A phenylalanine stands out on this target, a YbaB/EbfC family nucleoid-associated protein from Glycomyces. It sits on a helix, exposed to a binder amid a mostly greasy surface. The binder reviewed here is a 78-residue minibinder built from three helices. Both the structures and the verdicts below come from a structure prediction model; no assay has tested any of them.

Target sequence: MSDSSEAMQARTREIERMAAEARGEAVSEHGEVRVVAAAGGRIEELDLRMSAFELSGLELGELIVSTLRSAESQLDAQLTSAIQAAMGSLGAFTTEEEGR

Starting binder sequence: SRRRLEERLERARRDLARRLLSLINSFEERRRRAEEEGEDEETRREYDRRLPSMIGSAWDEGLSDEEKAAIFSFLASQ

The predicted pose of the binder on its target:
């Protein structure tokens, strides 16, 4: 059925666009590190304040990893929420969970 | 002068952040490939355990002794 196939293709393109544009951001507790995560798990931005250099190399490494994991979690949450909203508005979400 | 020291420190900060960003993205790509090949949570935890020390080493190796001295001098003056 061409109309149903076209609707599915349009939904897929919308989801792909949303995924490509999604960003997650996190800032460390004291502002030393800011990270922006983008599509595909790529880290798009890493900003360090001068206060970051008061840390030892290991302390800085741990803080950066903690901050980037937070940014990735925010990205995942935002993407999941946006996809669920897009799938729910098109009615496709309930099909996956049939029997529920 | 103080202004010249601050400019060098800001350049070192940007250069370090740039190099760390590249290292992190390379590391994350390897981690993602390992997950796609069926690696489990233990493999992910191993990657997470190694990344902080890799970043710390890049910090130490990515700055000259002169740049480190400039950072120290700047922080001591705050």
């Amino acid at each position: 059925m061409s109309d149903s196939s076209e609707a599915m293709q349009a939904r897929t393109r919308e989801i792909e666009r949303m995924a490509a544009e999604a960003r997650g951001e996190a800032v460390s507790e004291h502002g030393e590190v800011r990270v922006v995560a983008a599509a595909g798990g790529r880290i798009e931005e890493l900003d360090l304040r001068m206060s970051a250099f008061e840390l030892s190399g290991l302390e800085l490494g741990e803080l950066i990893v903690s901050t980037l994991r937070s940014a990735e979690s925010q990205l995942d949450a935002q993407l999941t929420s946006a996809i669920q909203a897009a799938m729910g508005s098109l009615g496709a979400f309930t099909t996956e969970e049939e029997g529920r | 002068s103080r202004r010249r020291l601050e400019e060098r420190l800001e350049r070192a900060r940007r250069d370090l952040a740039r190099r760390l960003l590249s290292l992190i993205n390379s590391f994350e790509e390897r981690r993602r490939r390992a997950e796609e090949e069926g690696e489990d949570e233990e493999t992910r935890r191993e990657y997470d355990r190694r990344l902080p020390s890799m970043i710390g080493s890049a910090w130490d190796e990515g700055l000259s002794d002169e740049e480190k001295a400039a950072i120290f001098s700047f922080l001591a003056s705050q």

That phenylalanine is target F53. In the starting model, binder R13, L16, W59, I71 and L75 all touched it. Nearby, binder L9 and F74 covered target M50. Further along, binder helix 1 ran beside the target strand from I43 to L48, while binder helix 2 lay over target G61, I64 and V65. Charge framed the far edge, where binder E28 and D48 both paired with target R69.

## F74W and L75H

Both swaps sat on binder helix 3. F74 had touched target M50, and L75 had touched target F53 and E54. The model annotated this candidate as affinity-preserving, so the running best stayed the starting design. W74 still covered M50. H75 let go of F53 but gained side-chain hydrogen bonds to E54 and to the backbone of M50. That polar gain may have offset the lost greasy contact.

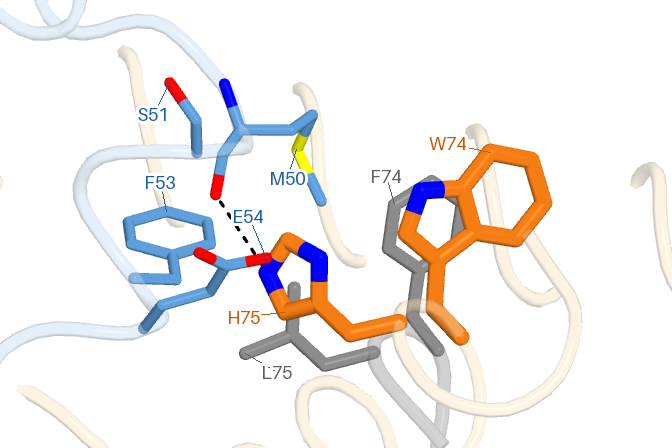
Binder F74W and L75H near target M50, S51, F53 and E54, with the old side chains in gray, the new ones in orange and the target's residues in blue. Each close-up shows one of several predicted models, with close polar atoms joined by dashes; the description keeps to bonds found in a majority of the models.

## L21M and I55V

On binder helix 1, L21 had touched target I43, E44, E45 and L46. On helix 2, I55 had covered G61 and I64. Under this pair, predicted affinity for the target went down, and the running best was kept. M21 lost only E44, while V55 kept G61 and lost I64. Valine is smaller than isoleucine, which may have left I64 less covered, though the two swaps cannot be separated.

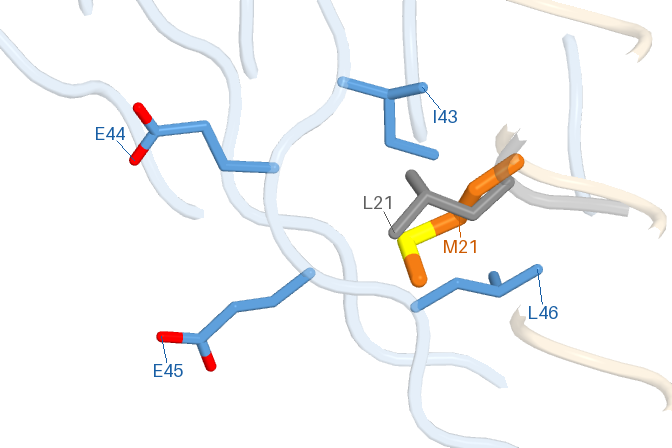
Binder L21M beside target I43, E44, E45 and L46.

## I24T and F74Y

I24, on binder helix 1, had rested against target L68; F74 had touched M50. With both swaps in place, engagement with the target was predicted to be impaired, and the candidate was set aside. T24 touched I43 instead of L68, and Y74 still met M50. Threonine is smaller and more polar than isoleucine, a likely poor trade beside a leucine, but the tyrosine may share the blame.

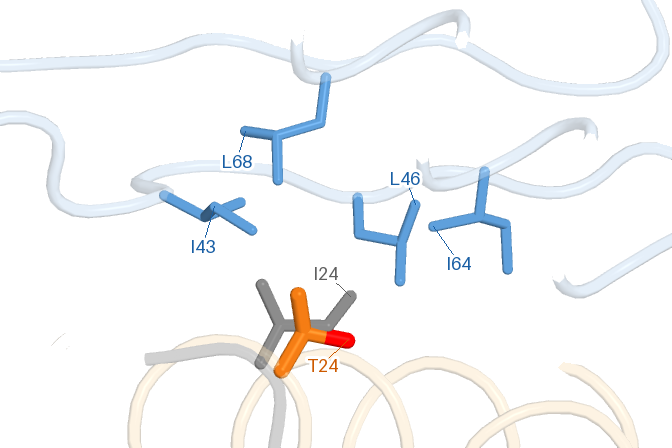
Binder I24T near target I43, L46, I64 and L68.

## N25V and G56S

N25, on binder helix 1, had touched target I43 and hydrogen-bonded through its side chain to that residue's backbone. G56, on helix 2, had made only marginal contact with G57. Once both swaps were adopted, the binder was predicted to hold the target more loosely; the running best did not change. V25 scarcely reached I43, whereas S56 gained contact with G57 and a hydrogen bond to the backbone of L58. Valine's side chain cannot hydrogen-bond, so the loss at 25 probably outweighed the gain at 56.

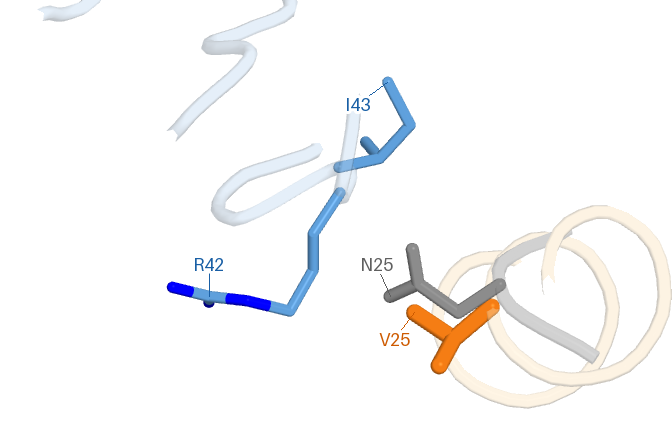
Binder N25V near target R42 and I43.

## L9A and L51V

L9, on binder helix 1, had covered target M50, and L51, on helix 2, had covered V65. The two changes together seemed to do nothing to predicted binding, and the running best stood. A9 still touched M50 and V51 still touched V65, although the unchanged I24 lost L68. Both new side chains were smaller but still nonpolar, which may be why the surface tolerated them.

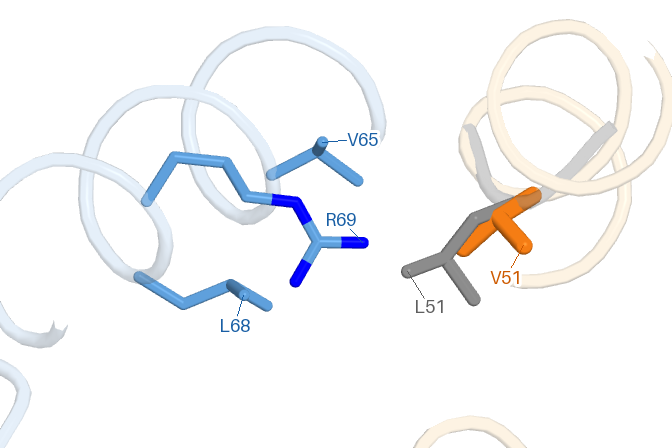
Binder L51V near target V65, L68 and R69.

## W59F and F74W

W59, on binder helix 2, had touched target F53, and F74 had touched M50. This candidate was annotated as affinity-enhancing in the model, a plain gain, and it became the running best. F59 kept F53 and added G57 and L60; W74 stayed on M50. The smaller aromatic ring may simply fit this part of the target better. F74W had also appeared in the first candidate, which gained nothing, but neither swap was modelled alone.

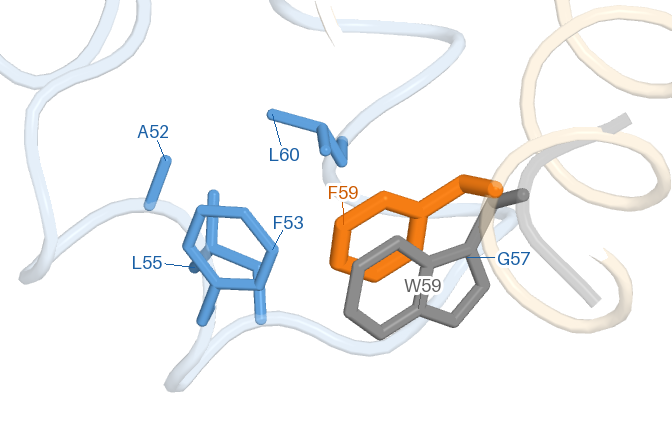
Binder W59F among target A52, F53, L55, G57 and L60.

## I55R and F59K

Both positions lay on binder helix 2. I55 had covered target G61 and I64, and F59 had touched F53, G57 and L60. Under these swaps, predicted affinity fell sharply, and the running best remained in place. The model could not settle on a reliable placement for either new side chain, so no contacts can be read. Putting two positive charges against a largely nonpolar surface is the likely problem.

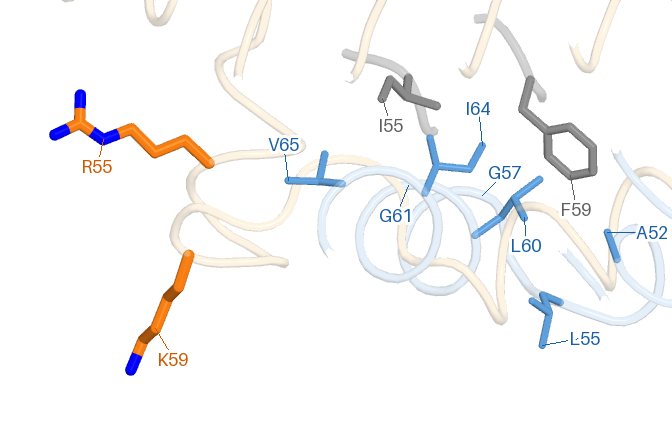
Binder I55R and F59K, laid onto the earlier design's pose, near target A52, L55, G57, L60, G61, I64 and V65.

## L9T and D48P

L9 had covered target M50 from binder helix 1, and D48, on helix 2, had formed a salt bridge with R69. A binder carrying both swaps was expected to engage the target less well, so it was not carried forward. T9 hardly met M50, and P48 hardly met R69. Proline has no charge to pair with the arginine, and threonine is more polar than leucine; either loss could have contributed.

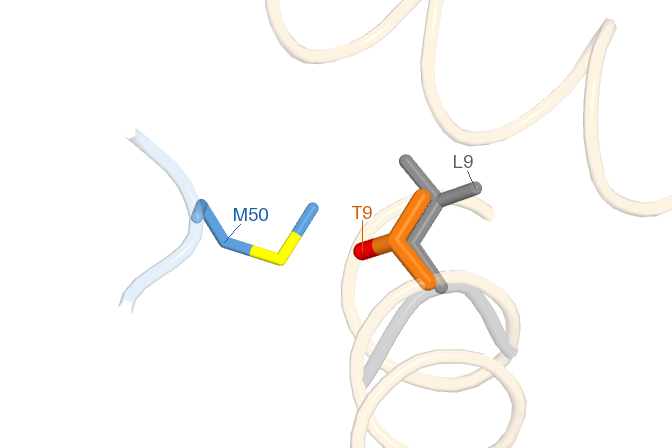
Binder L9T near target M50.

## D48E, D60Q and L75N

D48 had its salt bridge with target R69, D60 on the same helix had grazed G57, and L75 on helix 3 had touched M50, S51, F53 and E54. With all three swaps adopted, the binder was predicted to hold the target as before, leaving the running best unchanged. E48 drew back from R69, Q60 made firmer contact with G57, and N75 kept only a side-chain hydrogen bond to the backbone of M50. Why these losses cost so little is not clear from the contacts.

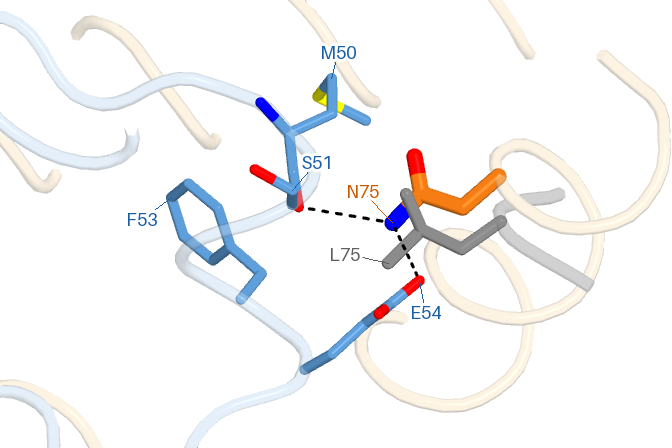
Binder L75N near target M50, S51, F53 and E54.

## R13F and E28W

R13, on binder helix 1, had touched target L48, R49, M50 and F53, with a side-chain hydrogen bond to the backbone of L48. E28, further along, had paired with R69 while sitting close to the like-charged E72. These changes seemed to hurt predicted binding badly, and the running best was retained. F13 lost L48 altogether, and W28 exchanged the salt bridge for a hydrogen bond to E72. Binder L16 also lost F53. Two bulky aromatics may have disturbed their neighbors, but the blame cannot be divided.

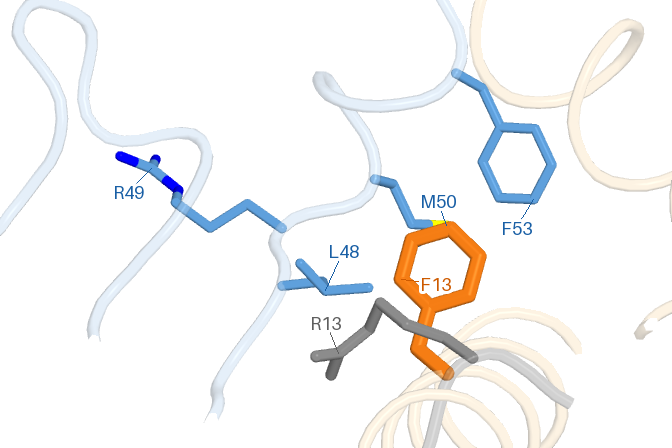
Binder R13F near target L48, R49, M50 and F53.

## R13K, R32A and L75E

R13 had the contacts just described. R32, also on binder helix 1, had touched target G40 and G41 and hydrogen-bonded to their backbones, and L75 had covered M50, S51, F53 and E54. The model annotated this candidate as affinity-lowering, and the running best held. K13 kept only M50 and F53, A32 made no lasting contact, and E75 just grazed F53 and E54. A negative charge at 75 probably sits poorly beside E54, though three swaps changed at once.

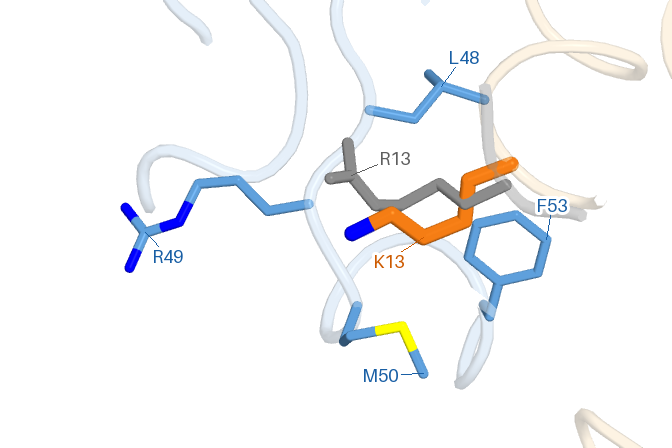
Binder R13K near target L48, R49, M50 and F53.

## L16M and L75H

L16, on binder helix 1, had touched target F53; L75 had the same four contacts as before. Under this pair, predicted affinity went up plainly, and the candidate became the running best. M16 stayed on F53, while H75 narrowed its reach to E54, with a hydrogen bond there. A polar histidine may suit the acidic E54 better than leucine did. Still, L75H had brought no gain in the first candidate, so the credit stays shared.

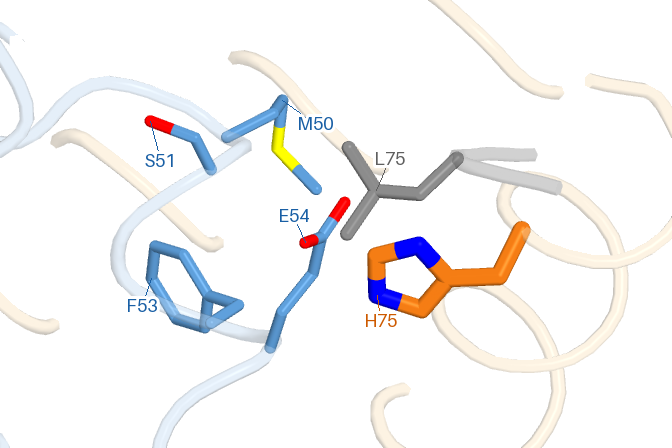
Binder L75H near target M50, S51, F53 and E54.

## E39A, P52A and S73A

P52, on binder helix 2, had touched target G61, E62 and V65. E39, in a loop, and S73, on helix 3, had no lasting target contact. With these three swaps, engagement was predicted to be enhanced, again plainly, and the candidate became the running best. A52 kept G61 and E62 but lost V65, which D48 now touched; I24 gained I43. The contacts only partly account for the gain, and no single alanine can claim it.

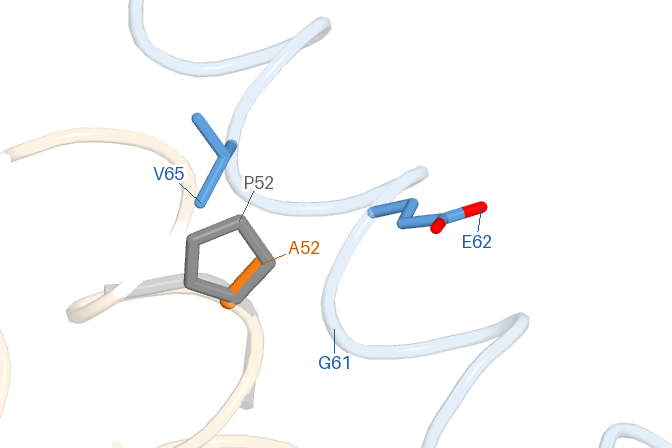
Binder P52A near target G61, E62 and V65.

## R13Y and R31D

R13 now touched target L48, R49 and F53, still hydrogen-bonding to the backbone of L48. R31, on the same helix, lay against the like-charged R69 and formed a salt bridge with E72. Once both swaps were made, the binder was predicted to hold the target more loosely, and the running best stayed. Y13 lost L48 but met M50; D31 touched nothing reliably. An aspartate cannot pair with the acidic E72, a likely part of the loss.

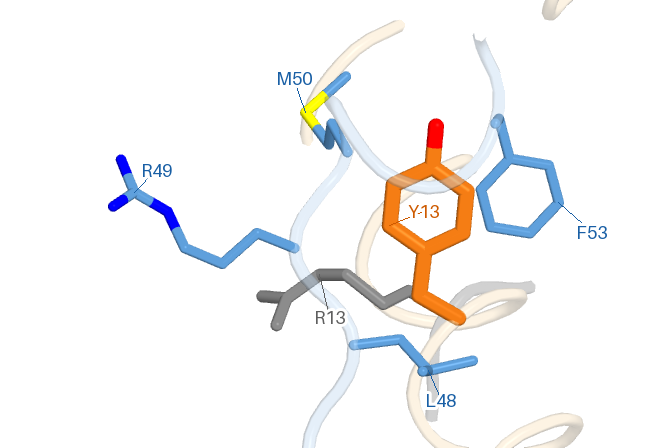
Binder R13Y near target L48, R49, M50 and F53.

## R13Q and L63F

R13 again had its hold on target L48, R49 and F53, while L63, in a binder loop, touched F53. Together the changes seemed to hurt predicted binding, and the running best was kept. Yet Q13 preserved the hydrogen bond to the backbone of L48 and gained M50, and F63 still touched F53. The contacts do not explain the drop.

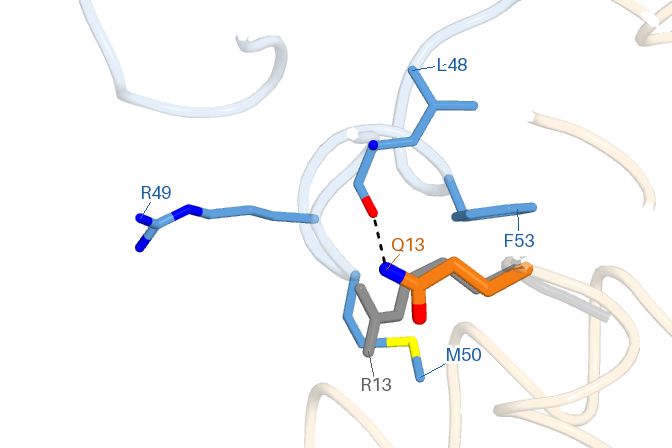
Binder R13Q near target L48, R49, M50 and F53.

## R13L, E28M and D48E

R13 and E28 had the polar contacts already described, and D48 touched target V65 while pairing with R69. The model annotated this candidate as affinity-preserving, so the running best was unchanged. L13 lost the hydrogen bond but covered L48, R49, M50 and F53. M28 gave up R69 for I43 and L68, and E48 kept its salt bridge. New nonpolar contacts may have balanced the lost polar ones.

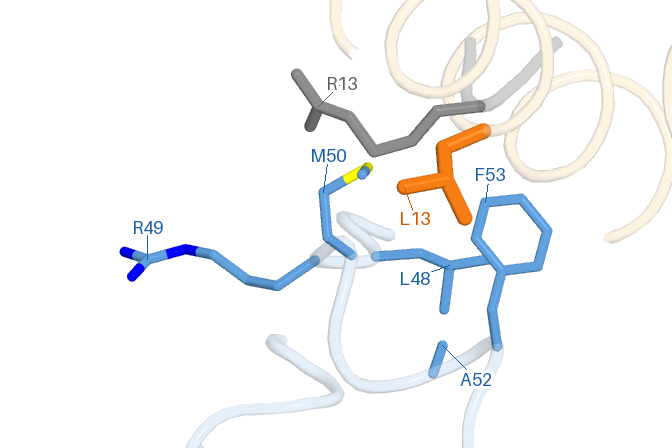
Binder R13L near target L48, R49, M50, A52 and F53.

## The overall best and what the target wants

The best design was the E39A, P52A and S73A candidate, which also carried W59F, F74W, L16M and L75H. It was predicted to bind far better than the start.

Final binder sequence: SRRRLEERLERARRDMARRLLSLINSFEERRRRAEEEGADEETRREYDRRLASMIGSAFDEGLSDEEKAAIFAWHASQ

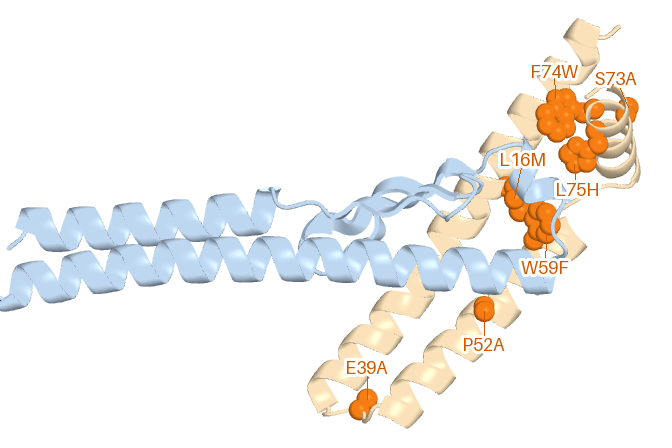
The whole final complex, with the target in pale blue, the binder in pale orange and the side chains that differ from the start as orange spheres.

The predictions favor a nonpolar center. Around target F53 and M50, they favor phenylalanine at binder 59, methionine at 16 and tryptophan at 74, though each arrived with company. Isoleucine at 24 and 55 looks worth keeping over L68, G61 and I64. Lysine at 59 and arginine at 55 are best avoided, given the steep predicted loss when they came together.

At the edges, polar chemistry has a place. Asparagine at 25 suits the backbone of I43, and histidine at 75 suits E54, where glutamate fared poorly in company. Arginine at 31 can pair with E72. An acid at 48 suits R69: glutamate was tolerated twice, while proline came with a loss.

Arginine at 13 remains the safest choice: phenylalanine, lysine, tyrosine and glutamine all came with losses, and leucine only held level. Every one of those swaps had partners, so modelling them singly would be the most useful next step.